# Mutating a nanobody against a histidine kinase domain

The target, a bacterial signal transduction histidine kinase dimerisation/phosphoacceptor domain-containing protein (possibly one domain of it): MDINIVRHCLHELNNYITGILGYSQLLAKKEMPEDIKTMVEKINLAANKAADAAKKILAEIHNNNERG

The starting binder, a nanobody of 121 residues: QVQLQESGGGLVQPGGSLRLSCAASGRNFSDGQASWFRQAPGKEREFVATAGSSGSYTFYADSVQGRFTVSRDNAKNTVYLQMNSLKPEDTAVYYCAILAETESGTYEVYWGQGTQVTVSS

This is the structural model for those sequences.
């Protein structure tokens, strides 16, 4: 497995996460029916979990680089 | 208060160049991933370019590859977008967006107010 390819893919994933999380934040500021608001909150939560997962993988890659 | 402020927009002829700046205040964002988005009239906001944390990588939408260059100066807490060979299709409000971890460990995107770029003869 090429670590550099994985790192580039994770950064690309973070680009998509930025869009998903950012748009859900903008939507959450609008007036909307409660059921739609709940769906936006679920999207925000899922994007947050994706960002956390990407961070964990990047941290693991960093630790492997320090080993050498 | 965390704020992002874009500047550098304006009116330019096709083929011209502009350099956008996104100055952050209220927090250092060297650990965040900085992106540029744009929104043309009647369209949804779309991705343009990304500069990774600490300058680790750059990524571009196909429509701007080779014409736009994103960079950052972490000492000034500022992100830049150099736009060359501008086309009428590049006309949009350009937004800076930074993905960063909050102090509570969640993630947030911080948006700027936008700067207008108009490419017209």
């Amino acid at each position: 497995m090429d670590i550099n390819i994985v790192r580039h893919c994770l950064h690309e994933l973070n680009n998509y996460i930025t869009g998903i999380l950012g748009y859900s934040q903008l939507l959450a500021k609008k007036e909307m029916p409660e059921d739609i608001k709940t769906m936006v909150e679920k999207i925000n939560l899922a994007a947050n979990k994706a960002a956390d997962a990407a961070k964990k993988i990047l941290a693991e890659i960093h630790n492997n680089n320090e080993r050498g | 208060q965390v704020q992002l402020q874009e500047s550098g927009g304006g009116l330019v002829q096709p083929g011209g160049s502009l350099r956008l700046s996104c100055a952050a205040s209220g927090r250092n964002f060297s650990d965040g991933q900085a992106s540029w988005f744009r929104q043309a009239p009647g369209k949804e906001r779309e991705f343009v370019a990304t500069a990774g944390s600490s300058g680790s990588y750059t990524f571009y939408a196909d429509s701007v590859q080779g014409r736009f260059t994103v960079s950052r100066d972490n000492a000034k807490n500022t992100v830049y977008l150099q736009m060359n060979s501008l086309k009428p299709e590049d006309t949009a409000v350009y937004y800076c967006a930074i993905l960063a971890e909050t102090e509570s460990g969640t993630y947030e995107v911080y948006w700027g107010q936008g700067t207008q770029v108009t490419v017209s003869s």

Numbering runs sequentially along each chain, with no antibody scheme. All structures and binding effects here are computed rather than measured.

The site is helical, covering target residues from His8 to Leu26 and from Asn48 to Lys55. The binder's CDR1 and CDR2 loops start near His11, Glu12, Asn14 and Asn15. Its framework covers Asn15, Thr18, Gly19, Gly22, Tyr23 and Leu26, while CDR3 reaches from Thr18, Leu21 and Gln25 across to Lys55. Each variant is made from, and compared with, the current lead, initially the starting binder.

## E101Q and E108V

Q: True or false: E101Q with E108V is predicted to cost the binder some binding.

A: False; the variant gains predicted binding and becomes the current lead. Both mutations remove a negative charge from CDR3. Binder Glu101 forms a salt bridge with target Lys55, which Gln101 only grazes. Position 108 brushes target Leu21 and Gln25 as either glutamate or valine. These contacts do not explain the gain, and neither mutation can be credited alone.

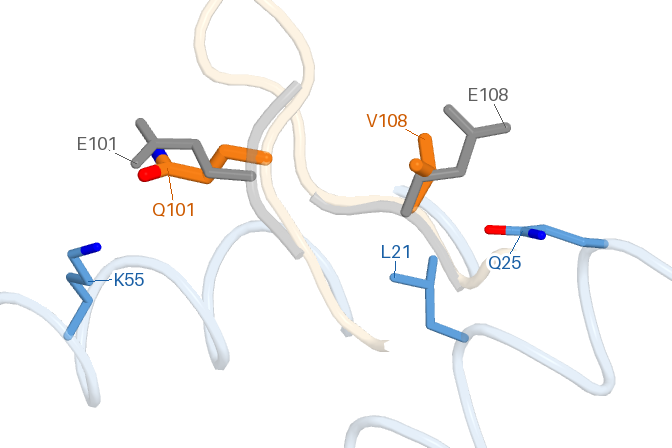
E101Q and E108V near target Leu21, Gln25 and Lys55, with old side chains gray, new ones orange and target residues blue. Throughout, dashed lines are the polar contacts of just the one model drawn; the text goes by what most predictions agree on, which may be fewer bonds.

## Q33W

Q: Is Q33W predicted to improve on the current lead?

A: No, it is a step backward. In CDR1, Gln33 packs against target Asn14 and hydrogen bonds to its backbone and to Asn15. Tryptophan keeps the Asn15 bond and adds packing on His11, but loses the backbone bond. Elsewhere, binder Phe37 gains target Tyr23 while binder Tyr57 loses His8, suggesting that the bulky ring shifts the fit.

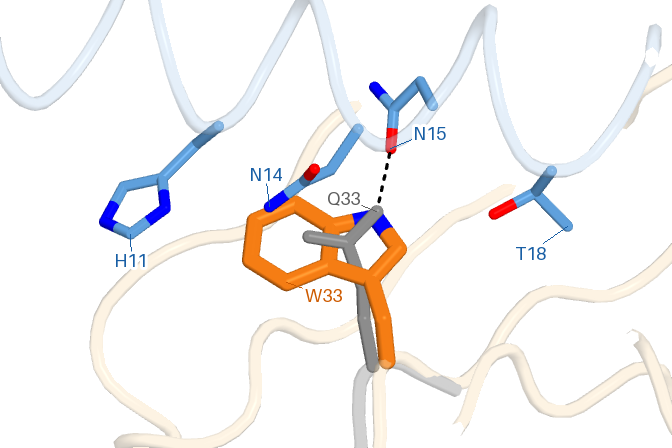
Q33W beside target His11, Asn14, Asn15 and Thr18.

## V109W

Q: Which label fits the predicted effect of V109W: beneficial, detrimental or neutral?

A: Detrimental, and severely so. Val109 in CDR3 rests on target Thr18, Leu21 and Gly22, and its backbone hydrogen bonds to Gln25. With tryptophan, no reliable binding arrangement emerges. Glycine has no side chain and lets a partner sit close to the helix, so there is probably too little room for an indole ring.

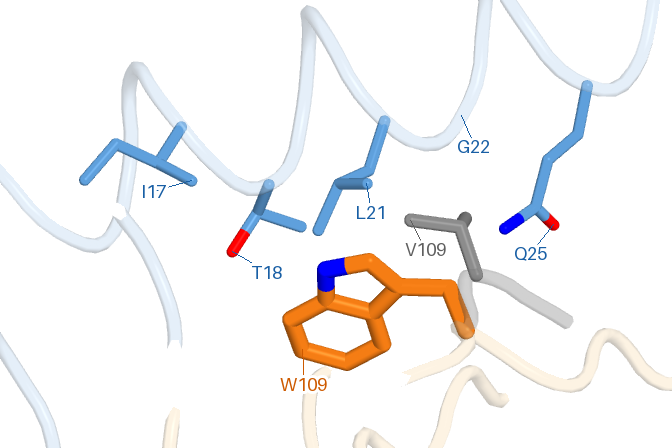
V109W beside target Thr18, Leu21, Gly22 and Gln25.

## Y57M

Q: True or false: Y57M would weaken predicted binding.

A: True, the model shows a loss. In the current lead, Tyr57 of CDR2 packs against target His8 and His11 and hydrogen bonds to Asn15. Methionine still meets both histidines and reaches Arg7, but loses the bond. A flexible, nonpolar chain seems a poor substitute for a ring with a polar tip.

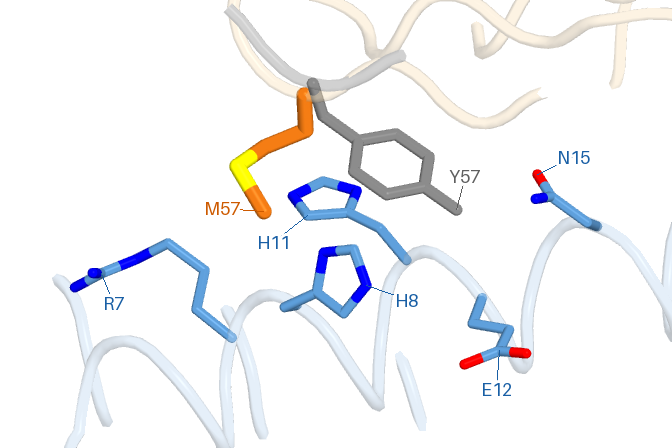
Y57M near target Arg7, His8, His11 and Asn15.

## Q33W and V108E

Q: Does the model rate Q33W with V108E as an improvement?

A: No, it is a long step backward. Binder Gln33's bonds to target Asn14 and Asn15 and Val108's slight touch on Leu21 and Gln25 give way to a complex too uncertain to read. Q33W alone does less harm, so restoring glutamate at 108 appears to add to the damage, at least alongside tryptophan.

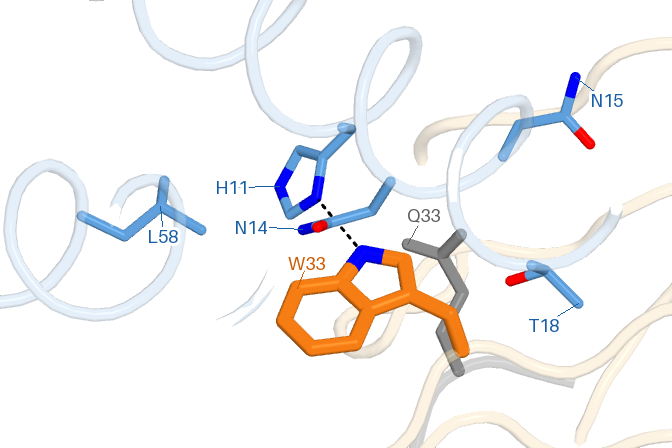
Q33W, from the double mutant, near target His11, Asn14, Asn15 and Thr18.

## Y57F

Q: Is Y57F expected to be beneficial, detrimental or neutral?

A: Detrimental. The mutation removes only the hydroxyl of binder Tyr57. Phenylalanine stays against target His11 but loses both the Asn15 hydrogen bond and the packing on His8. Taken with the methionine result, this suggests that the hydroxyl helps anchor CDR2 on this polar stretch of helix.

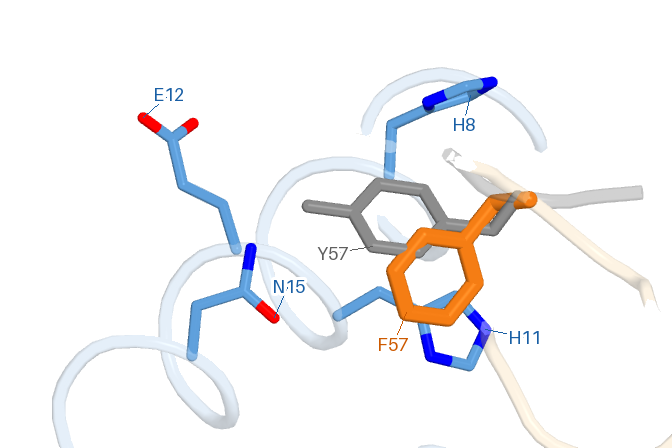
Y57F beside target His8, His11, Glu12 and Asn15.

## Y57R and V108G

Q: True or false: Y57R with V108G is expected to reduce binding.

A: True, and the predicted loss is large. The variant gives up binder Tyr57, with its hold on target His8, His11 and Asn15, and the lightly touching Val108. No dependable placement is found. Arginine brings positive charge toward target Arg7, and glycine may loosen CDR3, but their effects cannot be separated here.

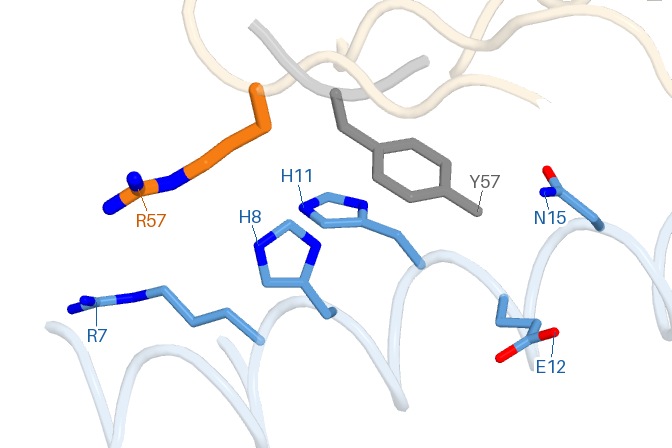
Y57R near target Arg7, His8, His11 and Asn15.

## V109H

Q: Would V109H be an improvement in predicted binding?

A: No, it falls far behind. Binder Val109 fits against target Thr18, Leu21 and Gly22, whereas the histidine variant cannot be positioned with confidence. Histidine is smaller and more polar than tryptophan, yet also fares very poorly, which suggests that this spot has little room for a ring.

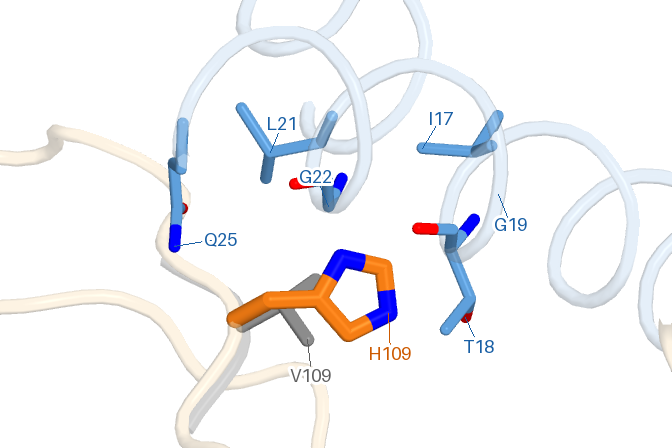
V109H, laid onto the earlier design's pose, near target Thr18, Leu21, Gly22 and Gln25.

## Q33E and V108E

Q: Choose one label for the computed effect of Q33E with V108E: beneficial, detrimental or neutral.

A: Detrimental. Binder Glu33 still packs on target Asn14, but trades glutamine's bonds to Asn14 and Asn15 for one to His11. Unlike an amide, a carboxylate cannot donate a hydrogen bond to a backbone carbonyl. Glu108, like valine, only skims Leu21 and Gln25. Neither new charge finds a salt bridge, and either could contribute to the loss.

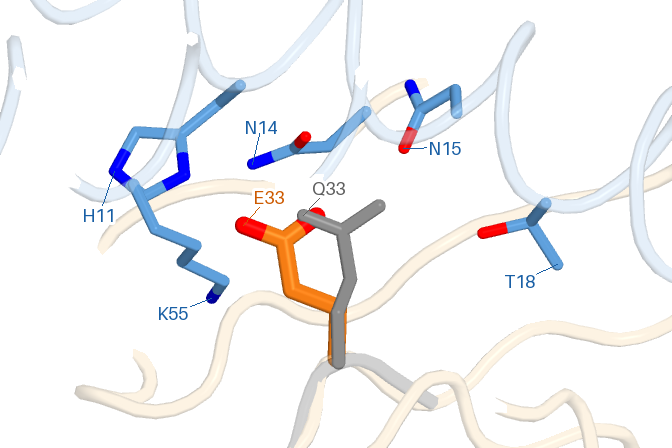
Q33E beside target His11, Asn14, Asn15 and Thr18.

## Y57W and Y107R

Q: True or false: in the model, Y57W with Y107R costs the binder some binding.

A: True, and heavily. Besides replacing Tyr57 in CDR2, the variant removes Tyr107 in CDR3, which lies across target Asn48, Ala51, Asp52 and Lys55 and bonds to Asn48 through its backbone. No trustworthy complex results. Arginine might pair with Asp52, but it could also repel Lys55, and it lacks a broad ring. The two mutations cannot be judged separately.

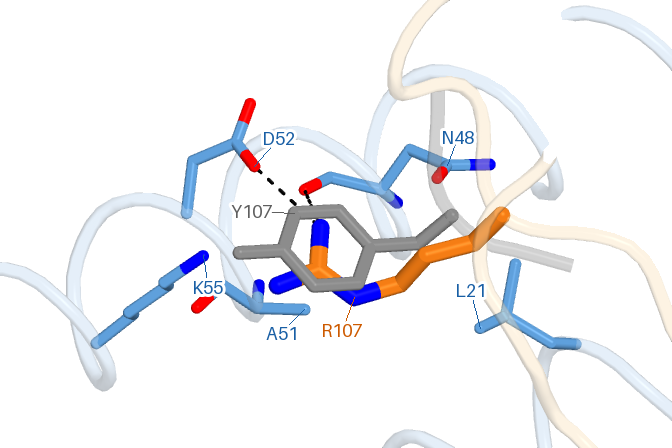
Y107R near target Asn48, Ala51, Asp52 and Lys55.

## L99M

Q: Is the L99M variant predicted to surpass the current lead?

A: No, it loses ground. In the current lead, Leu99 of CDR3 packs against target Asn14. Methionine lies on Thr18 and Leu21 instead, and binder Tyr57 loses contact with His8. Both side chains are hydrophobic, so leucine's branched shape may be what suits this position.

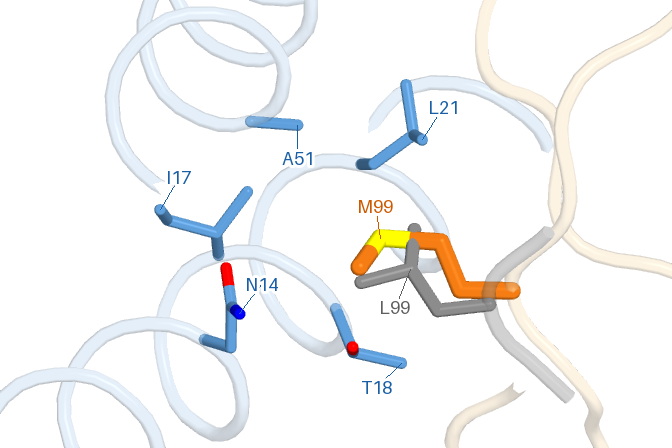
L99M among target Asn14, Ile17, Thr18 and Leu21.

## Y57R and L99Y

Q: Beneficial, detrimental or neutral: what is predicted for Y57R with L99Y?

A: Detrimental. Binder Tyr99 extends leucine's Asn14 contact to target Ile17, Thr18, Leu21 and Ala51. Binder Arg57 packs on and hydrogen bonds to His8 and His11, but drops the Asn15 bond and sits against the like-charged Arg7. Neighbors adjust too, with binder Gln33 gaining target Thr18 and Phe37 losing it. Repulsion or crowding may outweigh the wider contact, though neither mutation is isolated.

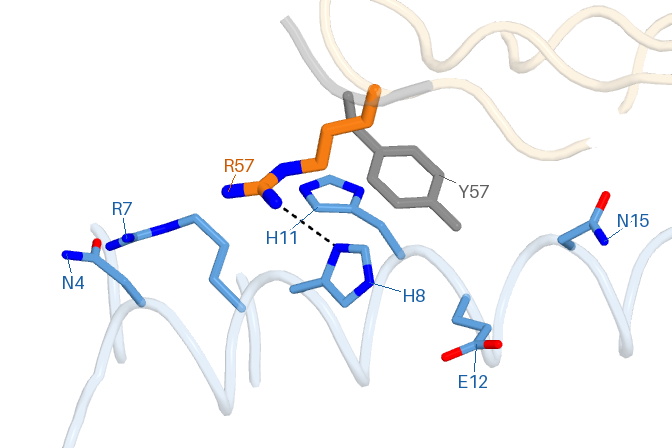
Y57R beside target Arg7, His8, His11 and Asn15.

## F59N and V109T

Q: True or false: F59N with V109T would lower predicted binding.

A: True, some is lost. Position 59 in CDR2 hardly reaches target Glu12 and Asn15 as either phenylalanine or asparagine. Binder Thr109 keeps valine's contacts with Leu21, Gly22 and Gln25, but replaces packing on Thr18 with a hydrogen bond to its backbone. Threonine's valine-like size may explain why it fits where rings do not. Its polarity could be a cost, but so could F59N.

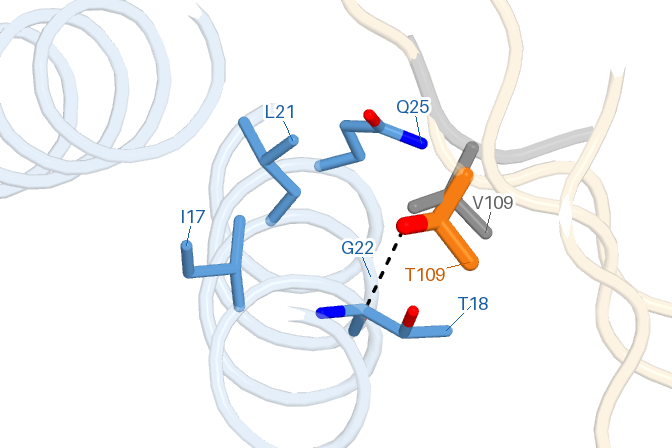
V109T beside target Thr18, Leu21, Gly22 and Gln25.

## F59R

Q: Can F59R be expected to improve on the current lead?

A: Yes, it is a predicted improvement and becomes the current lead. Where binder Phe59 only brushes target Glu12 and Asn15, arginine packs along Glu12 and forms a salt bridge with it. Binder Tyr57 also gains a hydrogen bond to Glu12. A long, positive side chain apparently engages an acid that phenylalanine and the short asparagine leave largely unused.

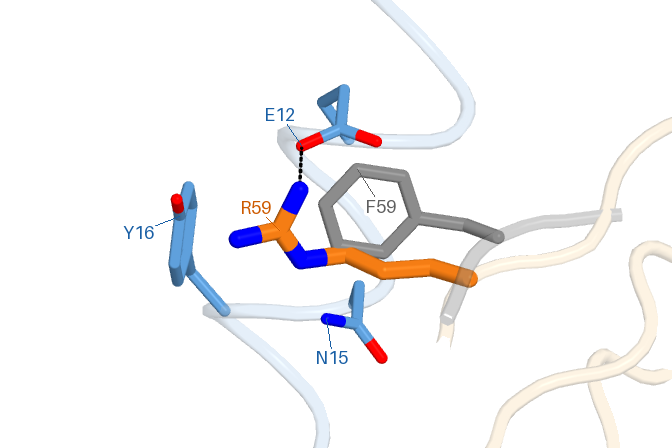
F59R near target Glu12, Asn15 and Tyr16.

## Q33W

Q: With Arg59 in place, is Q33W predicted to be beneficial, detrimental or neutral?

A: Detrimental. Binder Gln33 now hydrogen bonds to the backbone of target His11 and packs on Asn14. Tryptophan packs against both but makes no hydrogen bond, and binder Leu99 moves from Asn14 to Thr18. As before, the large ring seems to disturb its neighbors.

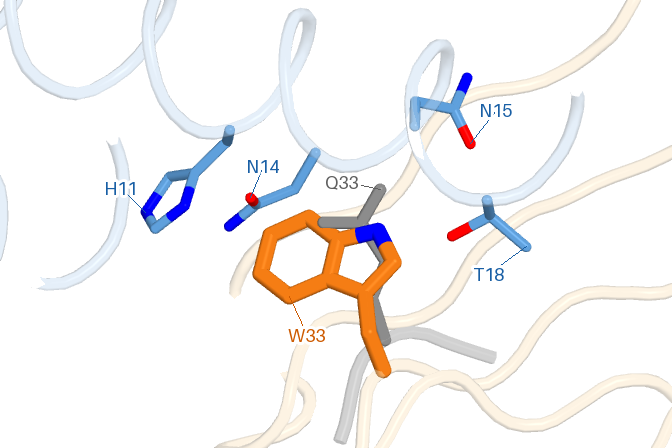
Q33W near target His11, Asn14, Asn15 and Thr18.

## L99T

Q: True or false: L99T is computed to weaken binding.

A: True. Binder Leu99 packs on target Asn14 and Ile17, and the shorter threonine gives up both for a hydrogen bond to Thr18. Binder Tyr107 also gains packing on Asn48 and loses it on Lys55. The new bond apparently cannot make up for leucine's fit, which methionine also fails to reproduce.

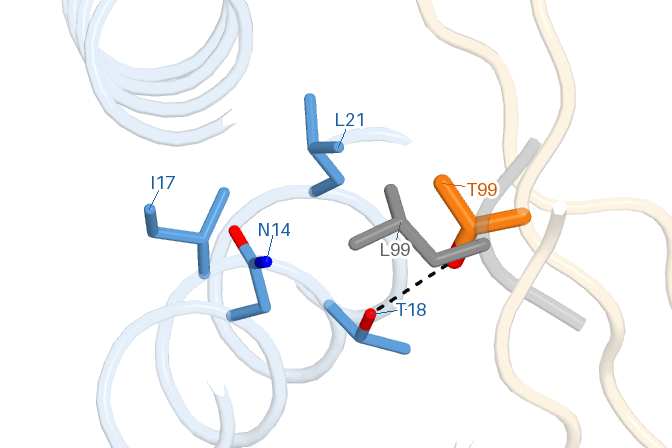
L99T beside target Asn14, Ile17, Thr18 and Leu21.

## Y107W

Q: Does Y107W come out as an improvement in the predictions?

A: Yes, and it becomes the current lead. Binder Trp107 keeps tyrosine's backbone bond to target Asn48 and its packing on Ala51 and Lys55. It adds packing on Asn48, and a hydrogen bond replaces the packing on Asp52. The indole probably suits this patch because it combines a wider face with an NH that can donate to a carboxylate.

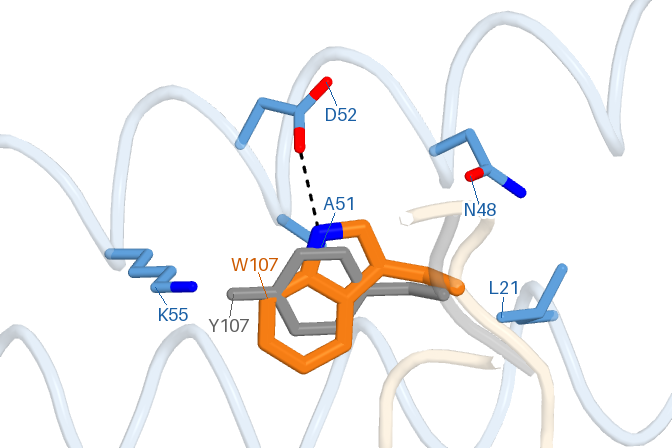
Y107W against target Asn48, Ala51, Asp52 and Lys55.

## Q33S and S104T

Q: Which label does the model give Q33S with S104T: beneficial, detrimental or neutral?

A: Neutral, or nearly so, and the current lead stays. Binder Ser33 loses glutamine's contacts with target His11 and Asn14, and binder Thr50 no longer packs on Asn15. Position 104 in CDR3 has no lasting target contact before or after. Unless S104T compensates, Gln33's contacts seem dispensable here, which points to bulk as tryptophan's problem at 33.

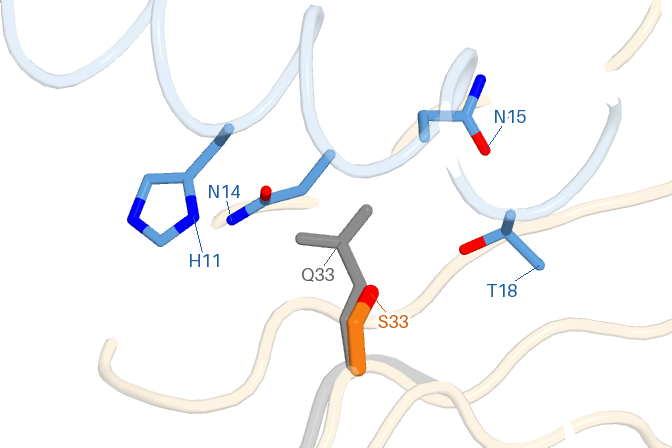
Q33S near target His11, Asn14, Asn15 and Thr18.

## The resulting design

The best design overall carries F59R, E101Q, Y107W and E108V: QVQLQESGGGLVQPGGSLRLSCAASGRNFSDGQASWFRQAPGKEREFVATAGSSGSYTRYADSVQGRFTVSRDNAKNTVYLQMNSLKPEDTAVYYCAILAQTESGTWVVYWGQGTQVTVSS

Its predicted binding is far better than that of the starting binder, and its interface is modelled with confidence. In this complex, binder Gln101 hydrogen bonds to target Lys55.

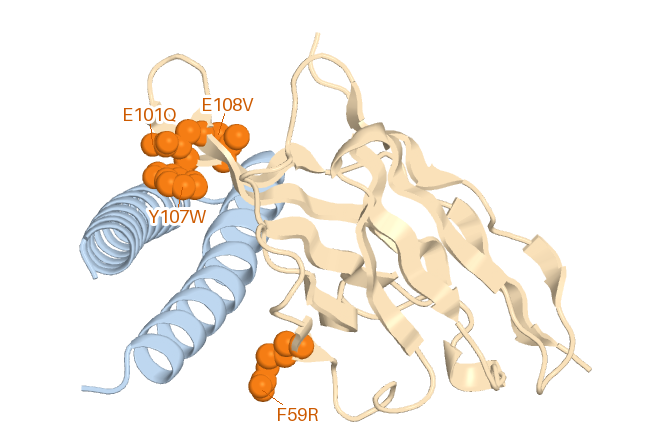
The whole final complex, with the target pale blue, the binder pale orange and side chains that differ from the start as orange spheres.

## What this target wants from a binder

The predictions favor polar partners around target Glu12: arginine at binder position 59 for a salt bridge, and tyrosine at 57 to pack on His8 and His11 while offering a hydroxyl. In the middle of the site they favor branched hydrophobic residues, Leu99 against target Asn14 and Ile17 and the compact Val109 against Thr18, Leu21 and Gly22. Over target Asn48 to Lys55 they favor tryptophan at 107. Gln101 and Val108 are preferred, as a pair, to glutamates.

Binder Phe37, Arg45, Phe47, Thr50 and Trp111 complete the modelled interface along target Asn15 to Leu26, though no variant tests them. Position 33 takes glutamine and appears to tolerate serine.

The predictions argue most strongly against rings at 109, and also against tryptophan at 33, methionine or threonine at 99, and losing the hydroxyl at 57. Extra contacts alone are a poor guide: the favored single mutations add a matched polar interaction while largely preserving the surrounding fit.